# Side-chain swaps in a nanobody against the RimO TRAM domain

The target is the TRAM domain of ribosomal protein uS12 methylthiotransferase RimO from Protochlamydia amoebophila.

Target sequence: KKMIGKKIAVVVEGYHPETELLMIGRHTGQCPDIDGQVLINDGRKVKAFGEIYTVEITDVADYDLVGHVI

Starting nanobody, numbered sequentially along the chain: QVQLQESGGGLVQAGGSLRLSCAASGRTSSLYVMGWFRQAPGKEREFVTAINVSYGSTNYADSVKGRFTISRDNAKNTAYLQMNSLKPEDTAVYYCAGIGLSSESSAERFHYWGQGTQVTVSS

In silico complex, binder last:
């Protein structure tokens, strides 16, 4: 949707449930109509889980936002 | 939206090598991880290896480290599993799997699956 290219605040919660090659986070509620899960395709800059990072959104689907930490 | 098709399975003697291929087709731009699982008769399906298709990072199950290598040809949307120093306990059906966006499911699990290809390692 119009989220692609946006840079949003995301709490990075941990690795994807099935692989350490991806991470999962939640955006901090700036988009109240979207229920919060962000798939992080590039989390190489993440130093600690539970912290807020800026994520640039690169794709959107019915259930997921996807992006990378900048 | 994404279809996965394995090839390259077969019968091989212990100590031998075999290379599996997994071709992805359809909306492959929404595919973020490709990997391999295997299932021997009477056992649970187990993770073998995976690759991030954008950055090339990989991980491997301990039982295959040093013997198996995953790679990807981005131009062909194909992942490869090079299996060396094969052992009888590597005998299984090998499944290609993927994580990507879907209109039908969240990306919280490997959602895309191939049909599987049999690998048999004789002693």
């Amino acid at each position: 949707k119009k989220m692609i290219g946006k840079k949003i605040a995301v709490v990075v919660e941990g690795y994807h449930p099935e692989t350490e090659l991806l991470m999962i986070g939640r955006h901090t509620g700036q988009c109240p109509d979207i229920d919060g899960q962000v798939l992080i395709n590039d989390g190489r800059k993440v130093k600690a889980f539970g912290e807020i990072y800026t994520v640039e959104i690169t794709d959107v689907a019915d259930y997921d936002l996807v992006g990378h930490v900048i | 939206q994404v279809q996965l098709q394995e090839s390259g399975g077969g019968l091989v003697q212990a100590g031998g090598s075999l290379r599996l291929s997994c071709a992805a087709s359809g909306r492959t731009s929404s595919l973020y991880v490709m990997g391999w699982f295997r299932q021997a008769p009477g056992k649970e399906r187990e993770f073998v290896t995976a690759i991030n298709v954008s950055y090339g990072s990989t991980n491997y199950a301990d039982s295959v480290k040093g013997r198996f290598t995953i790679s990807r040809d981005n131009a062909k949307n194909t992942a490869y599993l090079q299996m060396n120093s094969l052992k009888p306990e590597d005998t299984a059906v090998y499944y290609c799997a993927g994580i990507g966006l879907s209109s039908e499911s969240s990306a919280e699990r490997f959602h895309y699956w191939g049909q599987g290809t049999q690998v048999t390692v004789s002693s």

All structures and outcomes here are computed rather than measured, so real binding may differ.

## Candidate 1

What Y32G+Y55F+S106N+F110D does to predicted binding is weaken it greatly. No reliable complex emerges, so the cause is uncertain. One suspect is the loss of binder Y32, which lies against target N41 and V66 and hydrogen-bonds to D59. The starting nanobody remains the template, the best design so far.

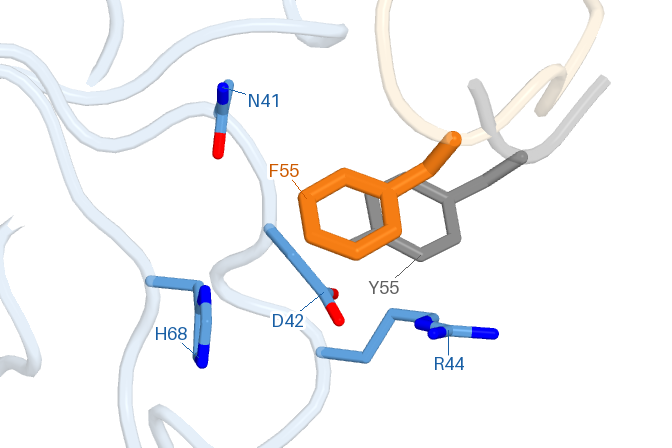
Y55F near target N41, D42 and R44, with the old side chain gray, the new one orange and target residues blue. Dashes in these pictures mark polar contacts in a single prediction; a bond that most other predictions lack is treated as absent in the text.

## Candidate 2

The N59Q variant gains predicted affinity. The asparagine hydrogen-bonds to target E20 and touches L21. Glutamine rests against both and hydrogen-bonds to target T19 and the E20 backbone, so its extra methylene probably places the amide better. N59Q enters the template, although binder S54 loses its bond to target N41.

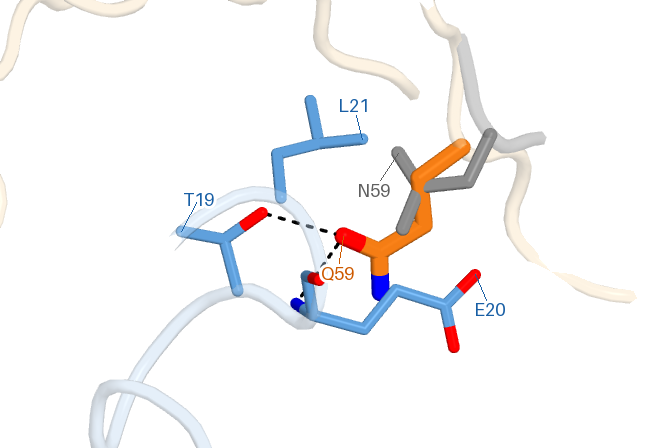
N59Q beside target T19, E20 and L21.

## Candidate 3

The set S54G+Y55F+L101F+E108Q is predicted to underperform the template. Binder F101 reaches target V60 but gives up the leucine's contacts with D64 and V66, while binder F55 loses target N41. These losses may outweigh the new hydrogen bonds from binder Q108 to target H16 and Q37.

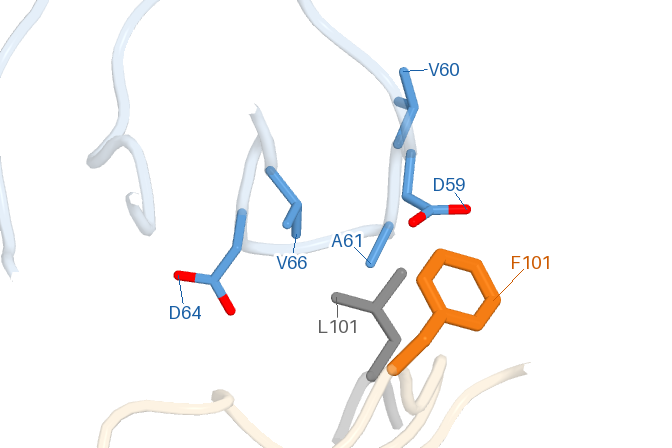
L101F among target D59, V60, A61, D64 and V66.

## Candidate 4

When Y55H is introduced into the template, modelled binding is essentially unchanged. Histidine still lies against target D42 and R44, and trades packing on N41 for a hydrogen bond to its backbone. Either ring seems to serve, and the tyrosine stays.

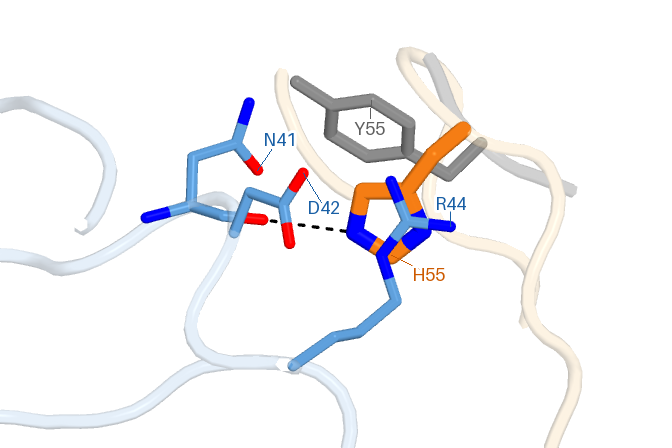
Y55H beside target N41, D42 and R44.

## Candidate 5

It seems from the prediction that the Q59H variant binds less strongly than the template. Histidine still touches target E20 and L21 and hydrogen-bonds to E20, but the bond to T19 disappears. A rigid ring may be unable to reproduce glutamine's geometry.

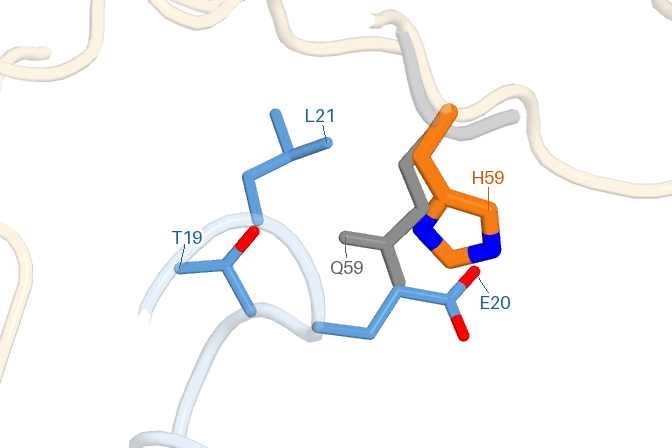
Q59H with target T19, E20 and L21.

## Candidate 6

The F110W variant's computed affinity is higher than the template's. Both rings rest on target E18, though the backbone hydrogen bond to it is lost. Binder E108 also gains contact with target P17. The broader indole may cover the glutamate better, but the contacts do not settle this. W110 is carried forward.

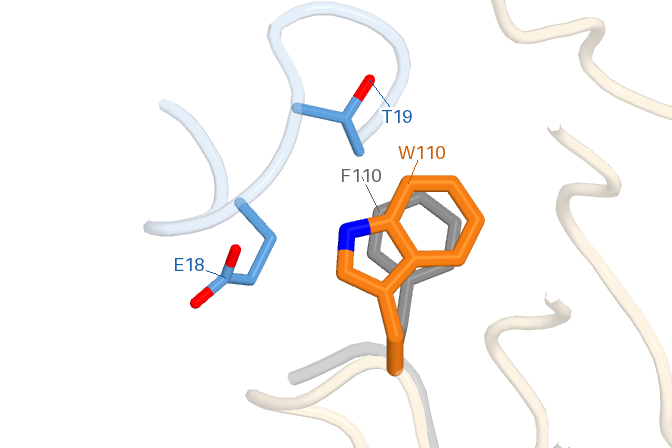
F110W next to target E18 and T19.

## Candidate 7

What S57Y+A107S+E108F+W110F does to modelled binding is weaken it. Binder Y57 and S107 add hydrogen bonds to target R44 and D64 respectively, and binder F108 reaches target I24. However, binder L101 loses target D64, and the favorable tryptophan swap is undone. Either could contribute to the decline.

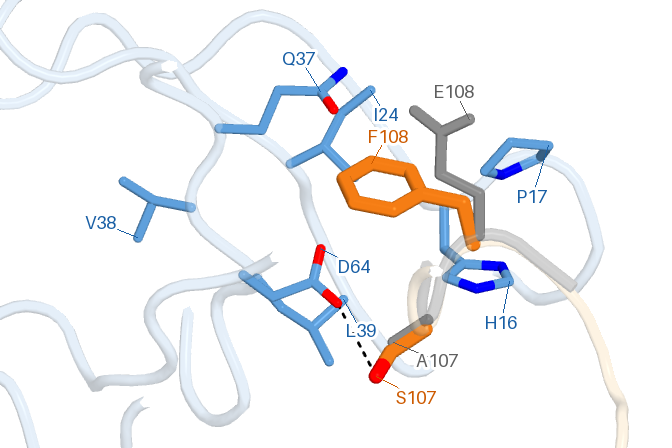
E108F and A107S near target H16, P17, I24, Q37 and D64.

## Candidate 8

The S105V variant loses predicted affinity. Serine and valine alike only graze target Y63 and D64. Binder E108 slips away from target P17, but the contacts offer no clear explanation.

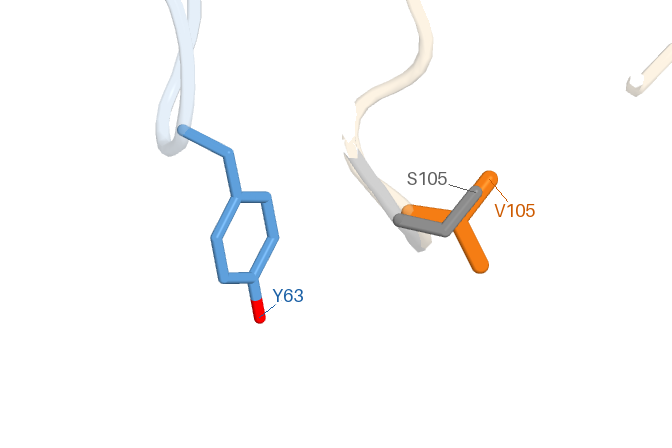
S105V near target Y63.

## Candidate 9

Q59W is predicted to underperform the template by a wide margin, and no dependable binding arrangement is found. Indole probably cannot fit where the slender glutamine bonds to target T19 and E20. Glutamine thus outranks a shorter amide and both rings tried here.

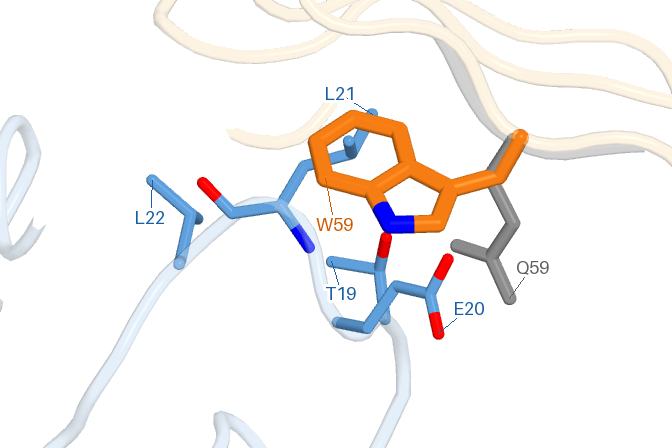
Q59W, overlaid on the earlier design's pose, with target T19, E20, L21 and L22.

## Candidate 10

When S29R+N52K+A107P+E108Y is introduced into the template, predicted binding improves. Binder Y108 leaves target P17 and lies across I24, Q37 and L39, hydrogen-bonding to the L39 backbone. This partly hydrophobic patch plausibly suits tyrosine better than glutamate.

Binder P107, lacking a backbone NH, loses the hydrogen bond to target D64, but keeps the one to H16 and sits against L39 and D64. Binder K52 preserves the bonds to target N41 and adds contact with L21 and L22. Binder R29 makes no lasting contact. All four swaps are kept, with their separate contributions unknown.

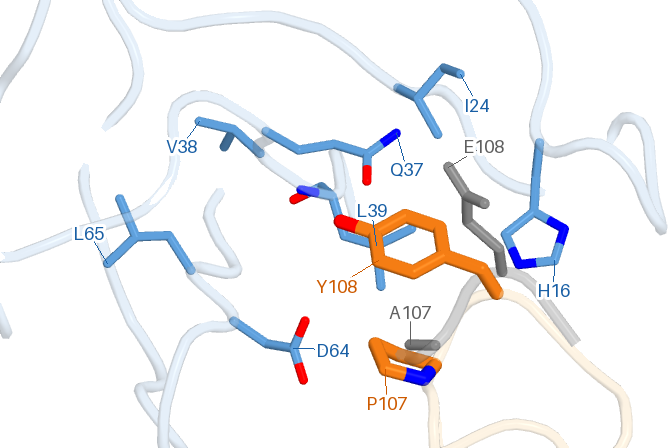
E108Y and A107P among target H16, I24, Q37, L39 and D64.

## Candidate 11

It seems from the model that the S54G+S57Y+S102G+S105V variant binds more strongly than the template. Binder Y57 rests on target R44, a natural partner for an aromatic ring, whereas serine only brushes target L21. Binder E104 gains a backbone hydrogen bond to target D62, perhaps because G102 lets the binder's CDR3 loop adjust.

All four swaps join the template. They include S105V, which is unfavorable alone in candidate 8, so it either depends on context or is outweighed here.

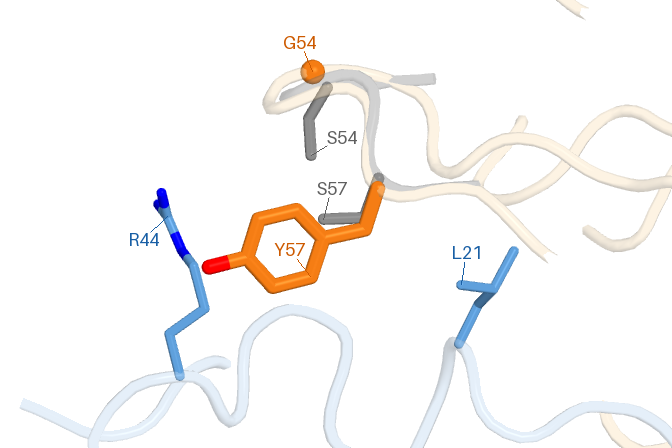
S57Y and S54G near target L21 and R44.

## Candidate 12

The V33L+I51V+Y57E+Y108R variant's expected affinity is far lower than the template's. Binder R108 forms salt bridges with target D35 and D64 but abandons I24 and L39. Binder E57 leaves target R44 for L21, despite being opposite in charge to the arginine. Losing both aromatic contacts is a plausible cause, though the other swaps may contribute.

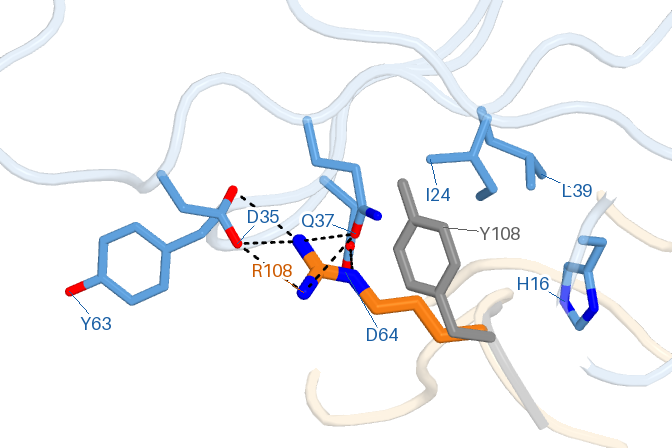
Y108R among target I24, D35, Q37, L39 and D64.

## Candidate 13

What Y55P+I99P+G102A+Y108L does to computed binding is weaken it severely, leaving no trustworthy complex. Two interface tyrosines disappear, along with the isoleucine that touches target L22. The prolines may also distort the binder's loops.

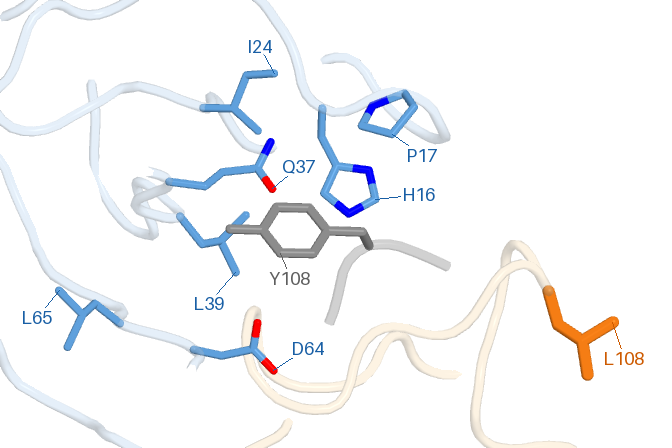
Y108L, overlaid on the earlier design's pose, near target I24, Q37 and L39.

## Candidate 14

The A50D+Y55L+Y57S+T58V variant loses much of its predicted affinity and cannot be placed reliably on the target. The swaps remove the rings covering target D42 and R44 and put a charge near hydrophobic target L21. Either change could be costly.

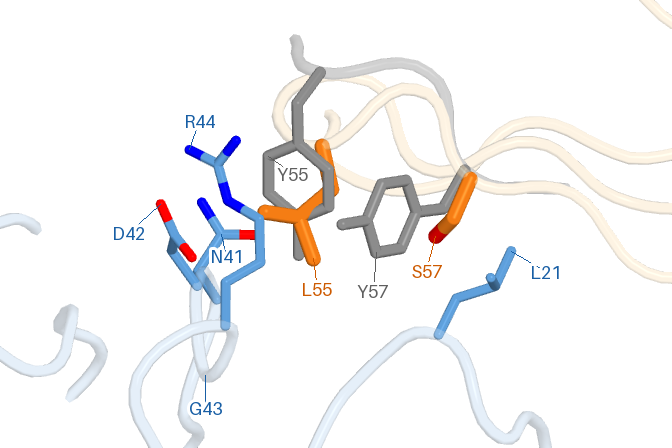
Y55L and Y57S, overlaid on the earlier design's pose, near target L21, D42 and R44.

## Candidate 15

Y108P falls far below the template in predicted binding. Proline touches only target H16 and P17, giving up I24, Q37 and L39. The effect spreads: binder L101 loses target D64 and V66, and binder E104 loses its bond to target D62. This suggests that much of CDR3 is unseated.

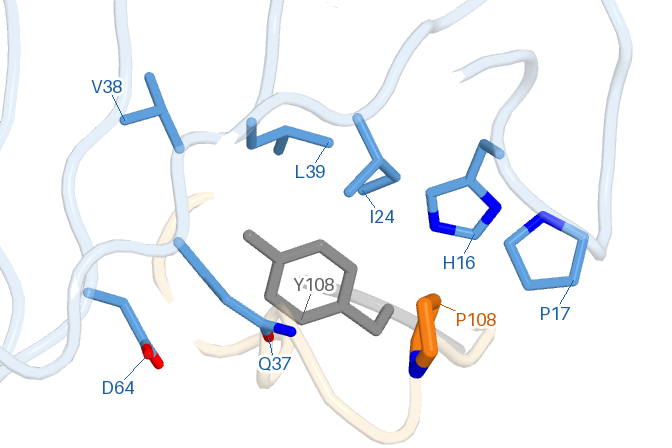
Y108P with target H16, P17, I24, Q37 and L39.

## Candidate 16

When V33T+I51F+Y55L+Y108Q is introduced into the template, modelled binding is greatly weakened. Without a credible complex, the cause stays open. Two interface tyrosines are removed, and a polar threonine replaces the valine that faces target L21 and L22.

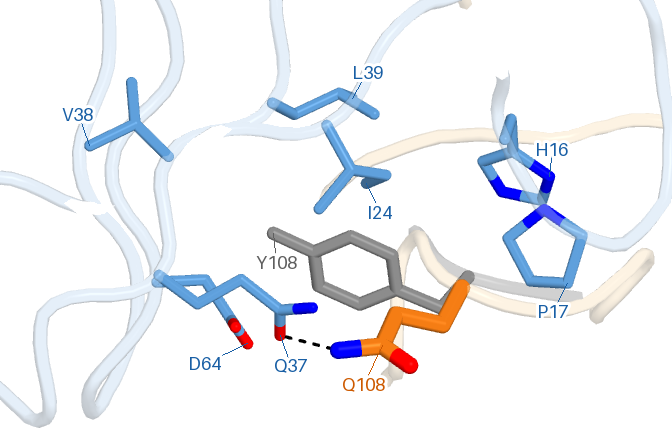
Y108Q near target I24, Q37 and L39.

## Candidate 17

The S30Y+Y32R+Q59L+L101W variant appears in the prediction to bind far less strongly than the template. Binder R32 keeps only target N41, losing L39, V66 and the bond to D59. Binder L59 cannot make glutamine's hydrogen bonds. Binder W101 picks up the contacts lost at position 32 but leaves target V60 and D64, and binder Y108 loses its bond to target L39. Added bulk apparently does not compensate.

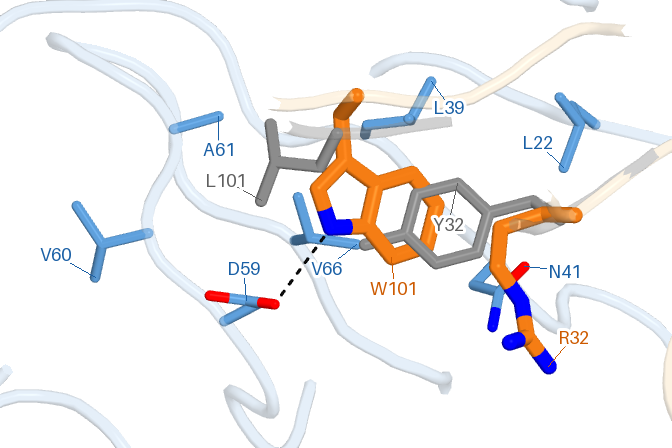
L101W and Y32R among target L39, N41, D59, A61 and V66.

## Candidate 18

The Y108R variant's predicted affinity is lower than the template's. Arginine keeps target Q37 and forms salt bridges with D35 and D64, but loses I24 and L39, including the backbone hydrogen bond. The charge pairs seem worth less than the tyrosine's fit. The drop is smaller than in candidate 12, implying that the other swaps there add to the harm.

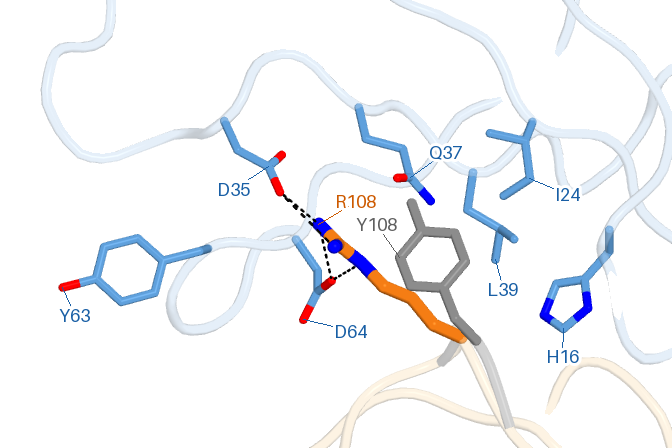
Y108R with target I24, D35, Q37, L39 and D64.

## What the predictions favor

The best design is candidate 11, predicted to bind far better than the start. It carries S29R+N52K+S54G+S57Y+Q59+S102G+S105V+A107P+E108Y+F110W, where Q59 comes from the N59Q swap.

Final sequence: QVQLQESGGGLVQAGGSLRLSCAASGRTRSLYVMGWFRQAPGKEREFVTAIKVGYGYTQYADSVKGRFTISRDNAKNTAYLQMNSLKPEDTAVYYCAGIGLGSEVSPYRWHYWGQGTQVTVSS

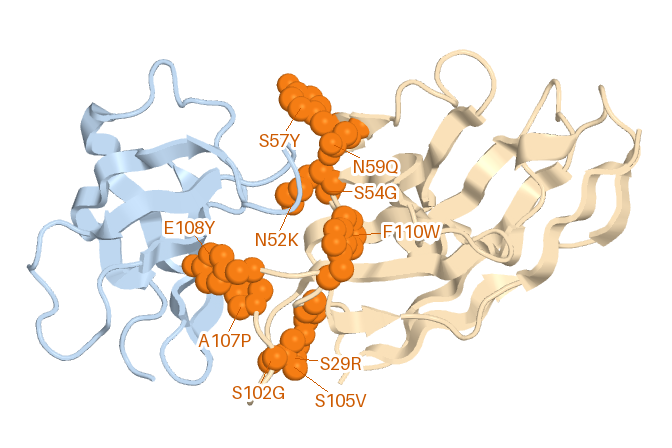
The final complex, with the target pale blue, the binder pale orange and side chains that differ from the start as orange spheres.

Single swaps give the clearest guidance. The predictions favor tyrosine at binder position 108, covering target I24, Q37 and L39. They favor glutamine at binder position 59, bonding to target T19 and E20, and tryptophan at binder position 110, against target E18.

Grouped swaps and contacts suggest the rest. The binder seems best served by Y32 and L101 over the target strands around D59 and V66, and by aromatic rings at its positions 55 and 57 beside target R44. Binder V33 and I99 supply hydrophobic contact with target L22, binder K52 bonds to target N41, and binder P107 fits against target L39 and D64.

The predictions disfavor histidine or tryptophan at binder position 59, proline or arginine at 108, and sets that strip several interface tyrosines. New salt bridges or hydrogen bonds appear to be a poor trade when they cost hydrophobic packing on the target's strands.